Interviewer: A loop asparagine, flanked by hydrophobic side chains, marks this site on an effector-associated domain-containing protein from Moorena.

The target is: MNTGNPPGYLLAQIESALCSAFPSEIKLEMMLEHQFNINLPQVASGDNLTEIVYKVVQDFNSSNSLEELINKALKENPNNSDLKAIAENFKITTSLINILLPLEKNLIK

The starting nanobody is: EVQLQASGGGLVQAGGSLRLSCAASGRNLKIHPFAWFRQAPGKEREFVTAINANGRPTSYTDSVKGRFTISRDNAKNTVYLEMNSLKPEDTAVYYCATRSKPSTDDLDDPSAYAYWGQGTQVTVSS

Predicted starting complex, target first:
């Protein structure tokens, strides 16, 4: 089962949490380099932090890697309350999707 | 769907050079590491080198250090292996590989790679 289709509100929460935890381009760049060996300028550019974060989240979503992004971001800034909240919400929401999707398939039969 | 196309192999005399290419398609892999492995006849597949998304090589297996260089061009979704001072023991099928996720752990472990090219033959004559 693919978790590459999280709800739009969840994507928005991830974006907001990343902007909160890494409030400058250099802070975001440091997390991506430390945790993923990713050079931010090579993967996302934009006029402001919000645009750059949006593109980073899209890259990780397309790779079905949002959970890794959240967990590693939290590892980099473990005291950020927005990251803590989305880490919990993402785990709960995706666990429910994994339980409910097979049940819906059985009911559709 | 990710597809990897390895090319650039061939027959070359010892001391010669080749440049291998690995063109990826199906999706953008700019946040993913890539690796080259090789398999000589009758031997197990062996790690050669890997490159992170930041364009920095990780390590090279000892037998190719100083002779092989990995690089990537994210705009072309392509990874390269420049091979210089080739030796007969470099004779092998060379495989490129990438991961489904942007993890940087265990880059030398072939079980960590979800996508593999079909390989390109490199033959070095004495």
């Amino acid at each position: 089962m693919n978790t590459g289709n999280p709800p739009g509100y969840l994507l928005a929460q991830i974006e907001s949490a990343l902007c909160s935890a890494f409030p400058s381009e250099i802070k975001l760049e440091m997390m991506l380099e430390h945790q993923f060996n990713i050079n931010l300028p090579q993967v996302a550019s934009g006029d402001n932090l919000t645009e750059i974060v949006y593109k980073v989240v899209q890259d990780f979503n397309s790779s079905n890697s949002l959970e890794e992004l959240i967990n590693k971001a939290l590892k980099e800034n473990p005291n950020n309350s927005d990251l803590k909240a989305i880490a919990e919400n993402f785990k709960i929401t995706t666990s429910l999707i994994n339980i409910l999707l097979p049940l819906e398939k059985n009911l559709i039969k | 769907e990710v597809q990897l196309q390895a090319s650039g192999g061939g027959l070359v005399q010892a001391g010669g050079s080749l440049r291998l290419s690995c063109a990826a398609s199906g999706r953008n892999l700019k946040i993913h590491p890539f690796a080259w492995f090789r398999q000589a006849p009758g031997k197990e597949r062996e790690f050669v080198t890997a490159i992170n998304a930041n364009g920095r090589p990780t390590s090279y297996t000892d037998s190719v250090k100083g002779r092989f260089t990995i690089s990537r061009d994210n705009a072309k979704n392509t990874v390269y292996l420049e091979m210089n001072s080739l030796k007969p023991e470099d004779t092998a099928v060379y495989y490129c590989a990438t991961r489904s996720k942007p993890s940087t752990d265990d880059l030398d472990d072939p079980s960590a790679y979800a996508y593999w090219g079909q390989g390109t033959q490199v033959t070095v004559s004495s």

Numbering runs sequentially along each chain, with no antibody scheme. How do they meet?

Designer: Every structure and binding outcome here comes from computation rather than experiment. That asparagine is target N37; residues belong to the nanobody unless I say target. CDR2 lies against target N37, I38 and N39. In CDR1, K30 pairs with target D59, while I31 rests on target I38, V43, D59 and F60. In CDR3, P102 meets target F36, F60 and S65.

Interviewer: True or false: A53H+N54Y strengthens predicted binding.

Designer: In CDR2, A53 rests on target I38, and N54 hydrogen-bonds to target E33 and the target N37 backbone. False; predicted binding gets much weaker, and no reliable pose emerges. Bulky rings may not fit this close-lying turn, though neither substitution can be blamed alone.

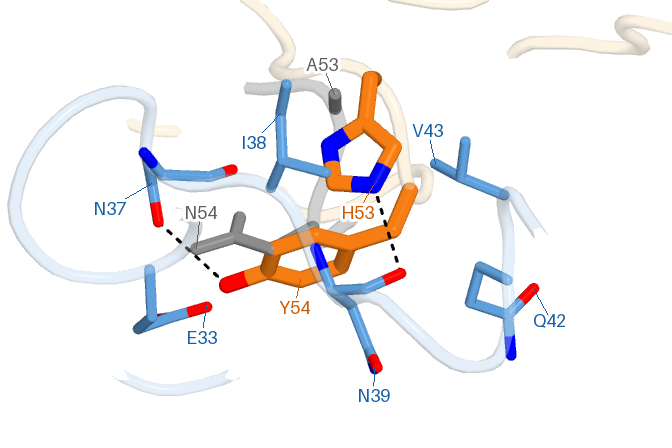
A53H+N54Y near target E33, N37, I38 and N39, with old side chains gray, new ones orange and target residues blue. Each close-up shows one of several predicted models, with close polar atoms joined by dashes; the description keeps to bonds found in a majority of the models.

Interviewer: Does R27K+N52F improve modelled recognition?

Designer: R27, in CDR1, hydrogen-bonds to the target S62 backbone, and N52, in CDR2, leans on target N37. Yes, modelled recognition improves, making this the working design. K27 lies against target S63 and F52 against target N37, which T104 stops touching. A ring may cover that asparagine better, but either substitution could be responsible.

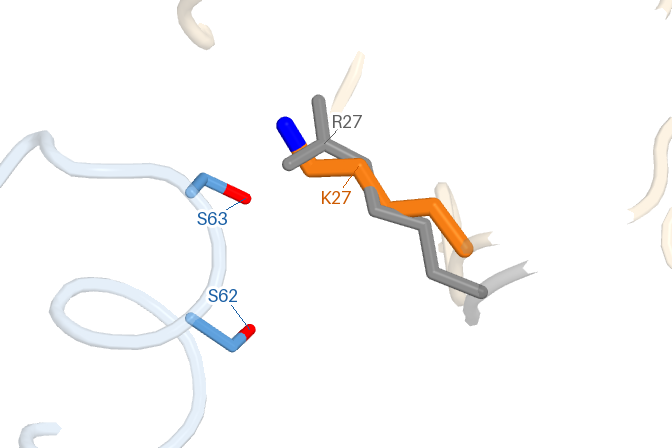
R27K beside target S62 and S63.

Interviewer: Is K30G+F52L+R56F+S100T tolerated without predicted loss of affinity?

Designer: K30 forms a salt bridge with target D59 and a hydrogen bond to the target V43 backbone. F52 covers target N37, which R56 grazes, and S100 in CDR3 brushes target S63. No, predicted affinity falls sharply, with no convincing placement. Losing the lysine and the ring together plausibly removes too much support.

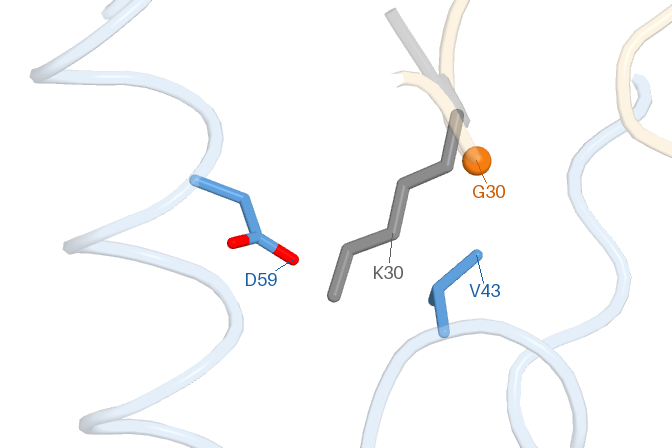
K30G beside target V43 and D59.

Interviewer: Could F52Y+R99K+K101Q+S103R weaken the computed interaction?

Designer: F52 sits on target N37. In CDR3, K101 bonds to the target N64 backbone and pairs with target E68; R99 and S103 have no steady partner. Unlikely; the computed interaction strengthens, and this becomes the working design. Y52 and Q101 keep the target N37 and N64 contacts, K99 stays free, and R103 takes over the salt bridge. T104 gains target F36, while K27 slips from target S63. Position 103 may present the positive charge better, though that is not isolated.

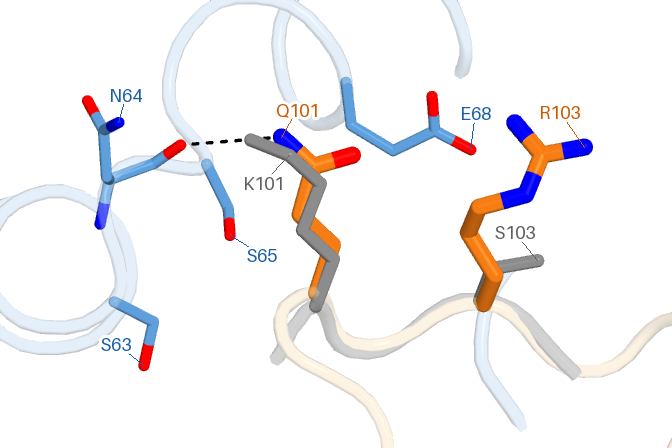
K101Q+S103R near target S63, N64, S65 and E68.

Interviewer: If R56K were made, would predicted binding suffer?

Designer: R56, in CDR2, only skims target N37. No, it is expected to hold steady, and the working design keeps R56. K56 finds no lasting partner, suggesting that the glancing contact adds little.

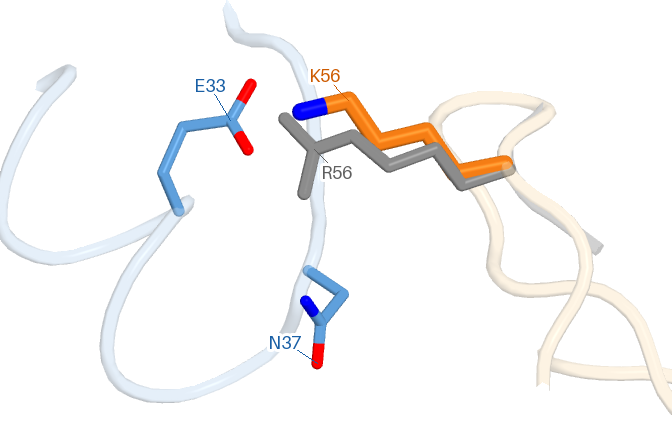
R56K near target E33 and N37.

Interviewer: True or false: N54H+R56F+S100D+Q101E strengthens modelled binding.

Designer: N54 bonds to target E33 and N37, and Q101 to the target N64 backbone. R56 grazes target N37, and S100 target S63 and S65. False; modelled binding is far weaker, without a dependable pose. Histidine may disrupt the asparagine's bonds, and the new acids may repel target E68.

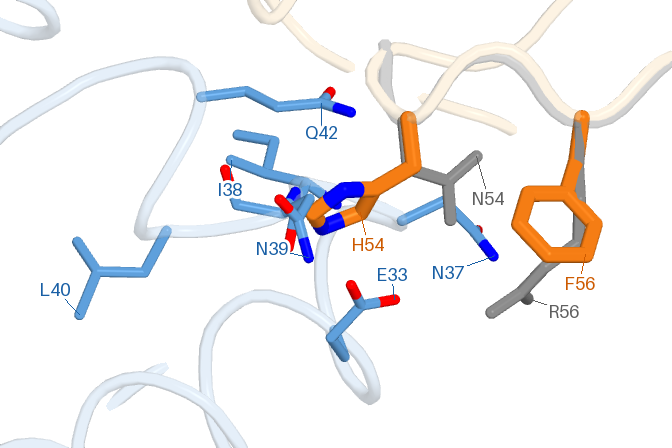
N54H+R56F laid onto the earlier design's pose, near target E33, N37, I38 and N39.

Interviewer: Does K27R+R56S+K99R+Q101R improve predicted recognition?

Designer: Q101 holds the target N64 backbone. K27 brushes target S62 and S63, R56 brushes target N37, and K99 has no stable contact. No, predicted recognition worsens. R27 regains the target S62 bond and R103 settles against target E68, but S56 and R99 are unengaged, and R101 merely grazes target N64 and S65. Losing the backbone bond at 101 may outweigh the gains.

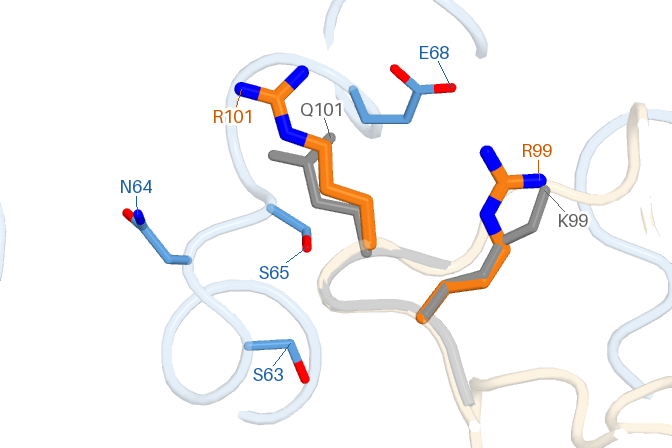
K99R+Q101R near target S63, N64, S65 and E68.

Interviewer: Is S111E tolerated without loss of computed affinity?

Designer: S111, in CDR3, makes no steady target contact. Yes, computed affinity is about unchanged. The glutamate also finds no partner, which probably explains it, and it is not carried forward.

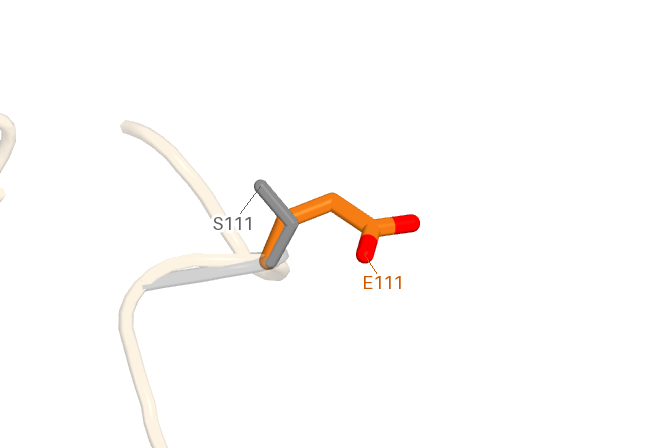
S111E, with no target residue close enough to draw.

Interviewer: Could K30M+Y52P+N54T+R103Y weaken the modelled interaction?

Designer: K30 and R103 pair with target D59 and E68 respectively, Y52 covers target N37, and N54 bonds to target E33 and N37. Yes, the modelled interaction weakens greatly, leaving no trustworthy arrangement. Neutral side chains cannot keep those salt bridges, and proline may distort CDR2, so several causes are plausible.

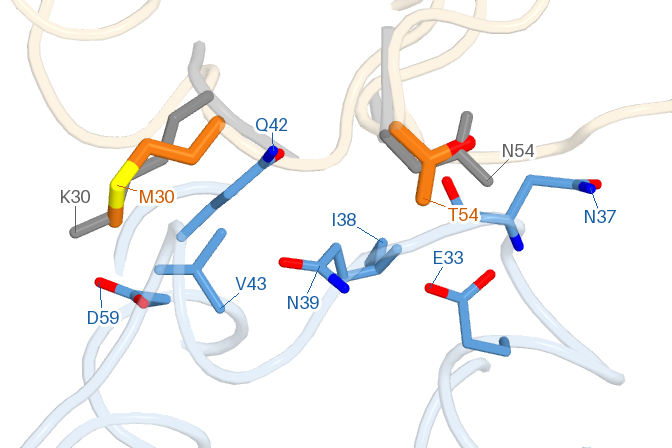
K30M+N54T laid onto the earlier design's pose, near target E33, N37, V43 and D59.

Interviewer: Would predicted binding suffer with P110E?

Designer: P110 is a CDR3 residue without a lasting target partner. No, predicted binding holds steady. E110 is equally unengaged, so this stretch probably lies outside the interface. The working design retains proline.

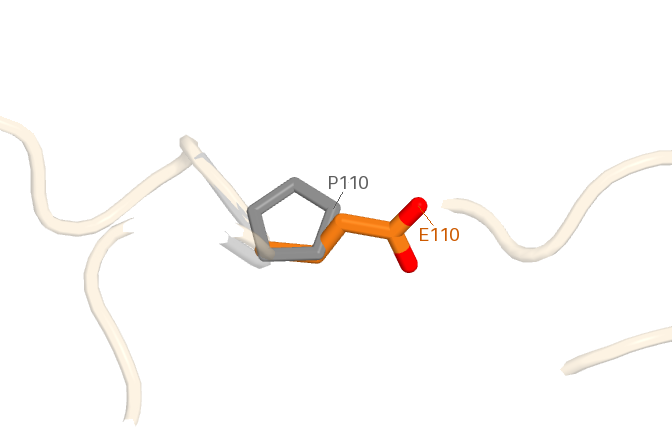
P110E, with no target residue near enough to show.

Interviewer: True or false: K30G+S100N strengthens computed binding.

Designer: K30 engages target V43 and D59, while S100 lightly touches target S63 and S65. False; computed binding gets weaker. G30 only skims target V43 and N100 target S63, although K27 gains a bond to the target S62 backbone. The likely cost is the lysine's salt bridge, hydrogen bond and packing, but S100N may contribute.

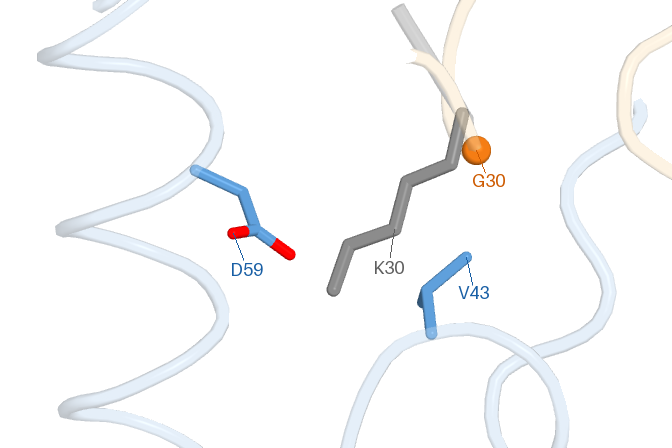
K30G near target V43 and D59.

Interviewer: Does Y52K+A53L confer better modelled recognition?

Designer: Y52 and A53 lie on target N37 and I38 respectively. No, modelled recognition is far worse, and the nanobody has no clear placement. Leucine may crowd a space suited to alanine, as histidine may have, while lysine lacks the ring's flat surface.

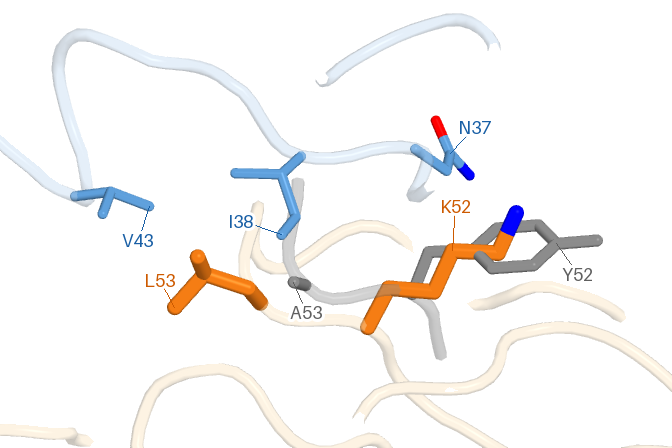
Y52K+A53L near target N37, I38 and V43.

Interviewer: Is Y52V+S100Q tolerated without predicted loss of affinity?

Designer: Y52 rests on target N37, and S100 grazes target S63 and S65. No, much predicted affinity is lost. Both replacements keep those partners. I31 loses target V43, while K30, H32 and Q101 add contacts with target D59, S63 and S65 respectively. These contacts do not explain so large a drop; perhaps valine covers the asparagine less fully.

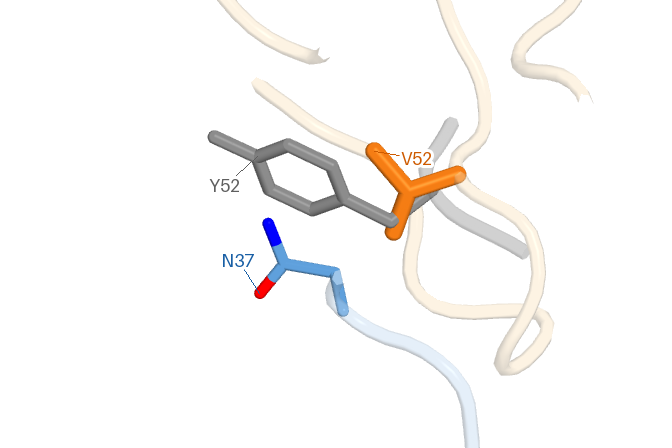
Y52V beside target N37.

Interviewer: Could H32F weaken the computed interaction?

Designer: H32, in CDR1, hydrogen-bonds to target S63. Unlikely; it is predicted to strengthen it, and F32 joins the working design. The phenyl ring lies against target S63 without that bond. This lone substitution earns the credit, perhaps because nonpolar packing is worth more here than a hydrogen bond that competes with water.

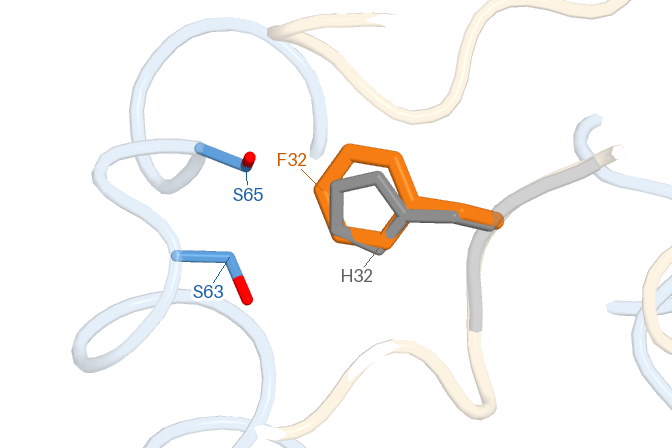
H32F beside target S63 and S65.

Interviewer: If N28R+I31H were made, would modelled binding suffer?

Designer: In CDR1, N28 hydrogen-bonds to target D59 and, through its backbone, target S63. I31 nestles against target I38, D59 and F60. Yes, modelled binding suffers badly, with no credible pose. Polar histidine probably suits that largely hydrophobic patch poorly, and arginine may be too long to replace the asparagine.

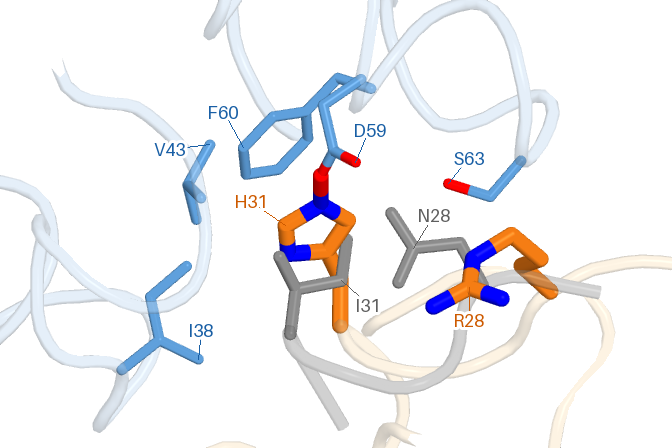
N28R+I31H near target I38, V43, D59, F60 and S63.

Interviewer: True or false: F32L+Y52Q+Q101Y+R103M strengthens predicted binding.

Designer: F32 covers target S63 and Y52 target N37. Q101 bonds to target N64 and S65, and R103 pairs with target E68. False; predicted binding is much weaker, and no pose is reliable. Removing those rings, the amide at 101 and the charge probably undermines every CDR together.

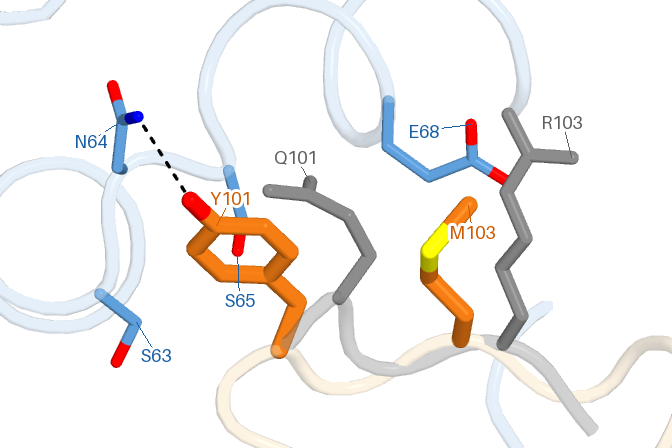
Q101Y+R103M near target S63, N64, S65 and E68.

Interviewer: Which design comes out best overall?

Designer: The one carrying R27K+H32F+N52Y+R99K+K101Q+S103R, which has a confidently modelled interface and is predicted to bind far better than the start.

Its sequence is: EVQLQASGGGLVQAGGSLRLSCAASGKNLKIFPFAWFRQAPGKEREFVTAIYANGRPTSYTDSVKGRFTISRDNAKNTVYLEMNSLKPEDTAVYYCATKSQPRTDDLDDPSAYAYWGQGTQVTVSS

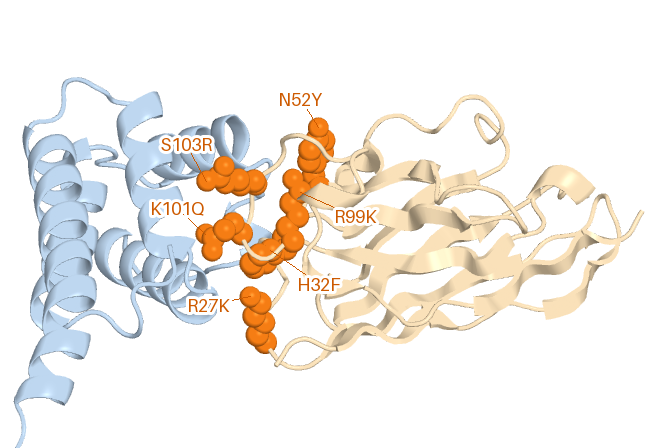
The whole final complex, target pale blue and nanobody pale orange, with side chains that differ from the start as orange spheres.

Interviewer: What does this target want from a binder?

Designer: The predictions favor a hydrophobic center with positive charges on either side. I31 and P102 cover the patch formed by target F36, I38 and F60, helped by T104, while K30 and R103 pair with target D59 and E68. Phenylalanine at 32, against target S63, is the only gain traced to a single substitution.

Around target N37 and I38, they favor an aromatic ring at 52, a small residue at 53 and a hydrogen-bonding asparagine at 54. Amides at 28 and 101 supply further hydrogen bonds. These preferences are inferred from contacts and combined substitutions.

They disfavor designs that add bulk at 53 or 54, put a polar ring at 31 or remove the salt bridges. Every design replacing S100 also fares worse, though always alongside other changes. R56K, P110E and S111E, at or beyond the rim, make little predicted difference.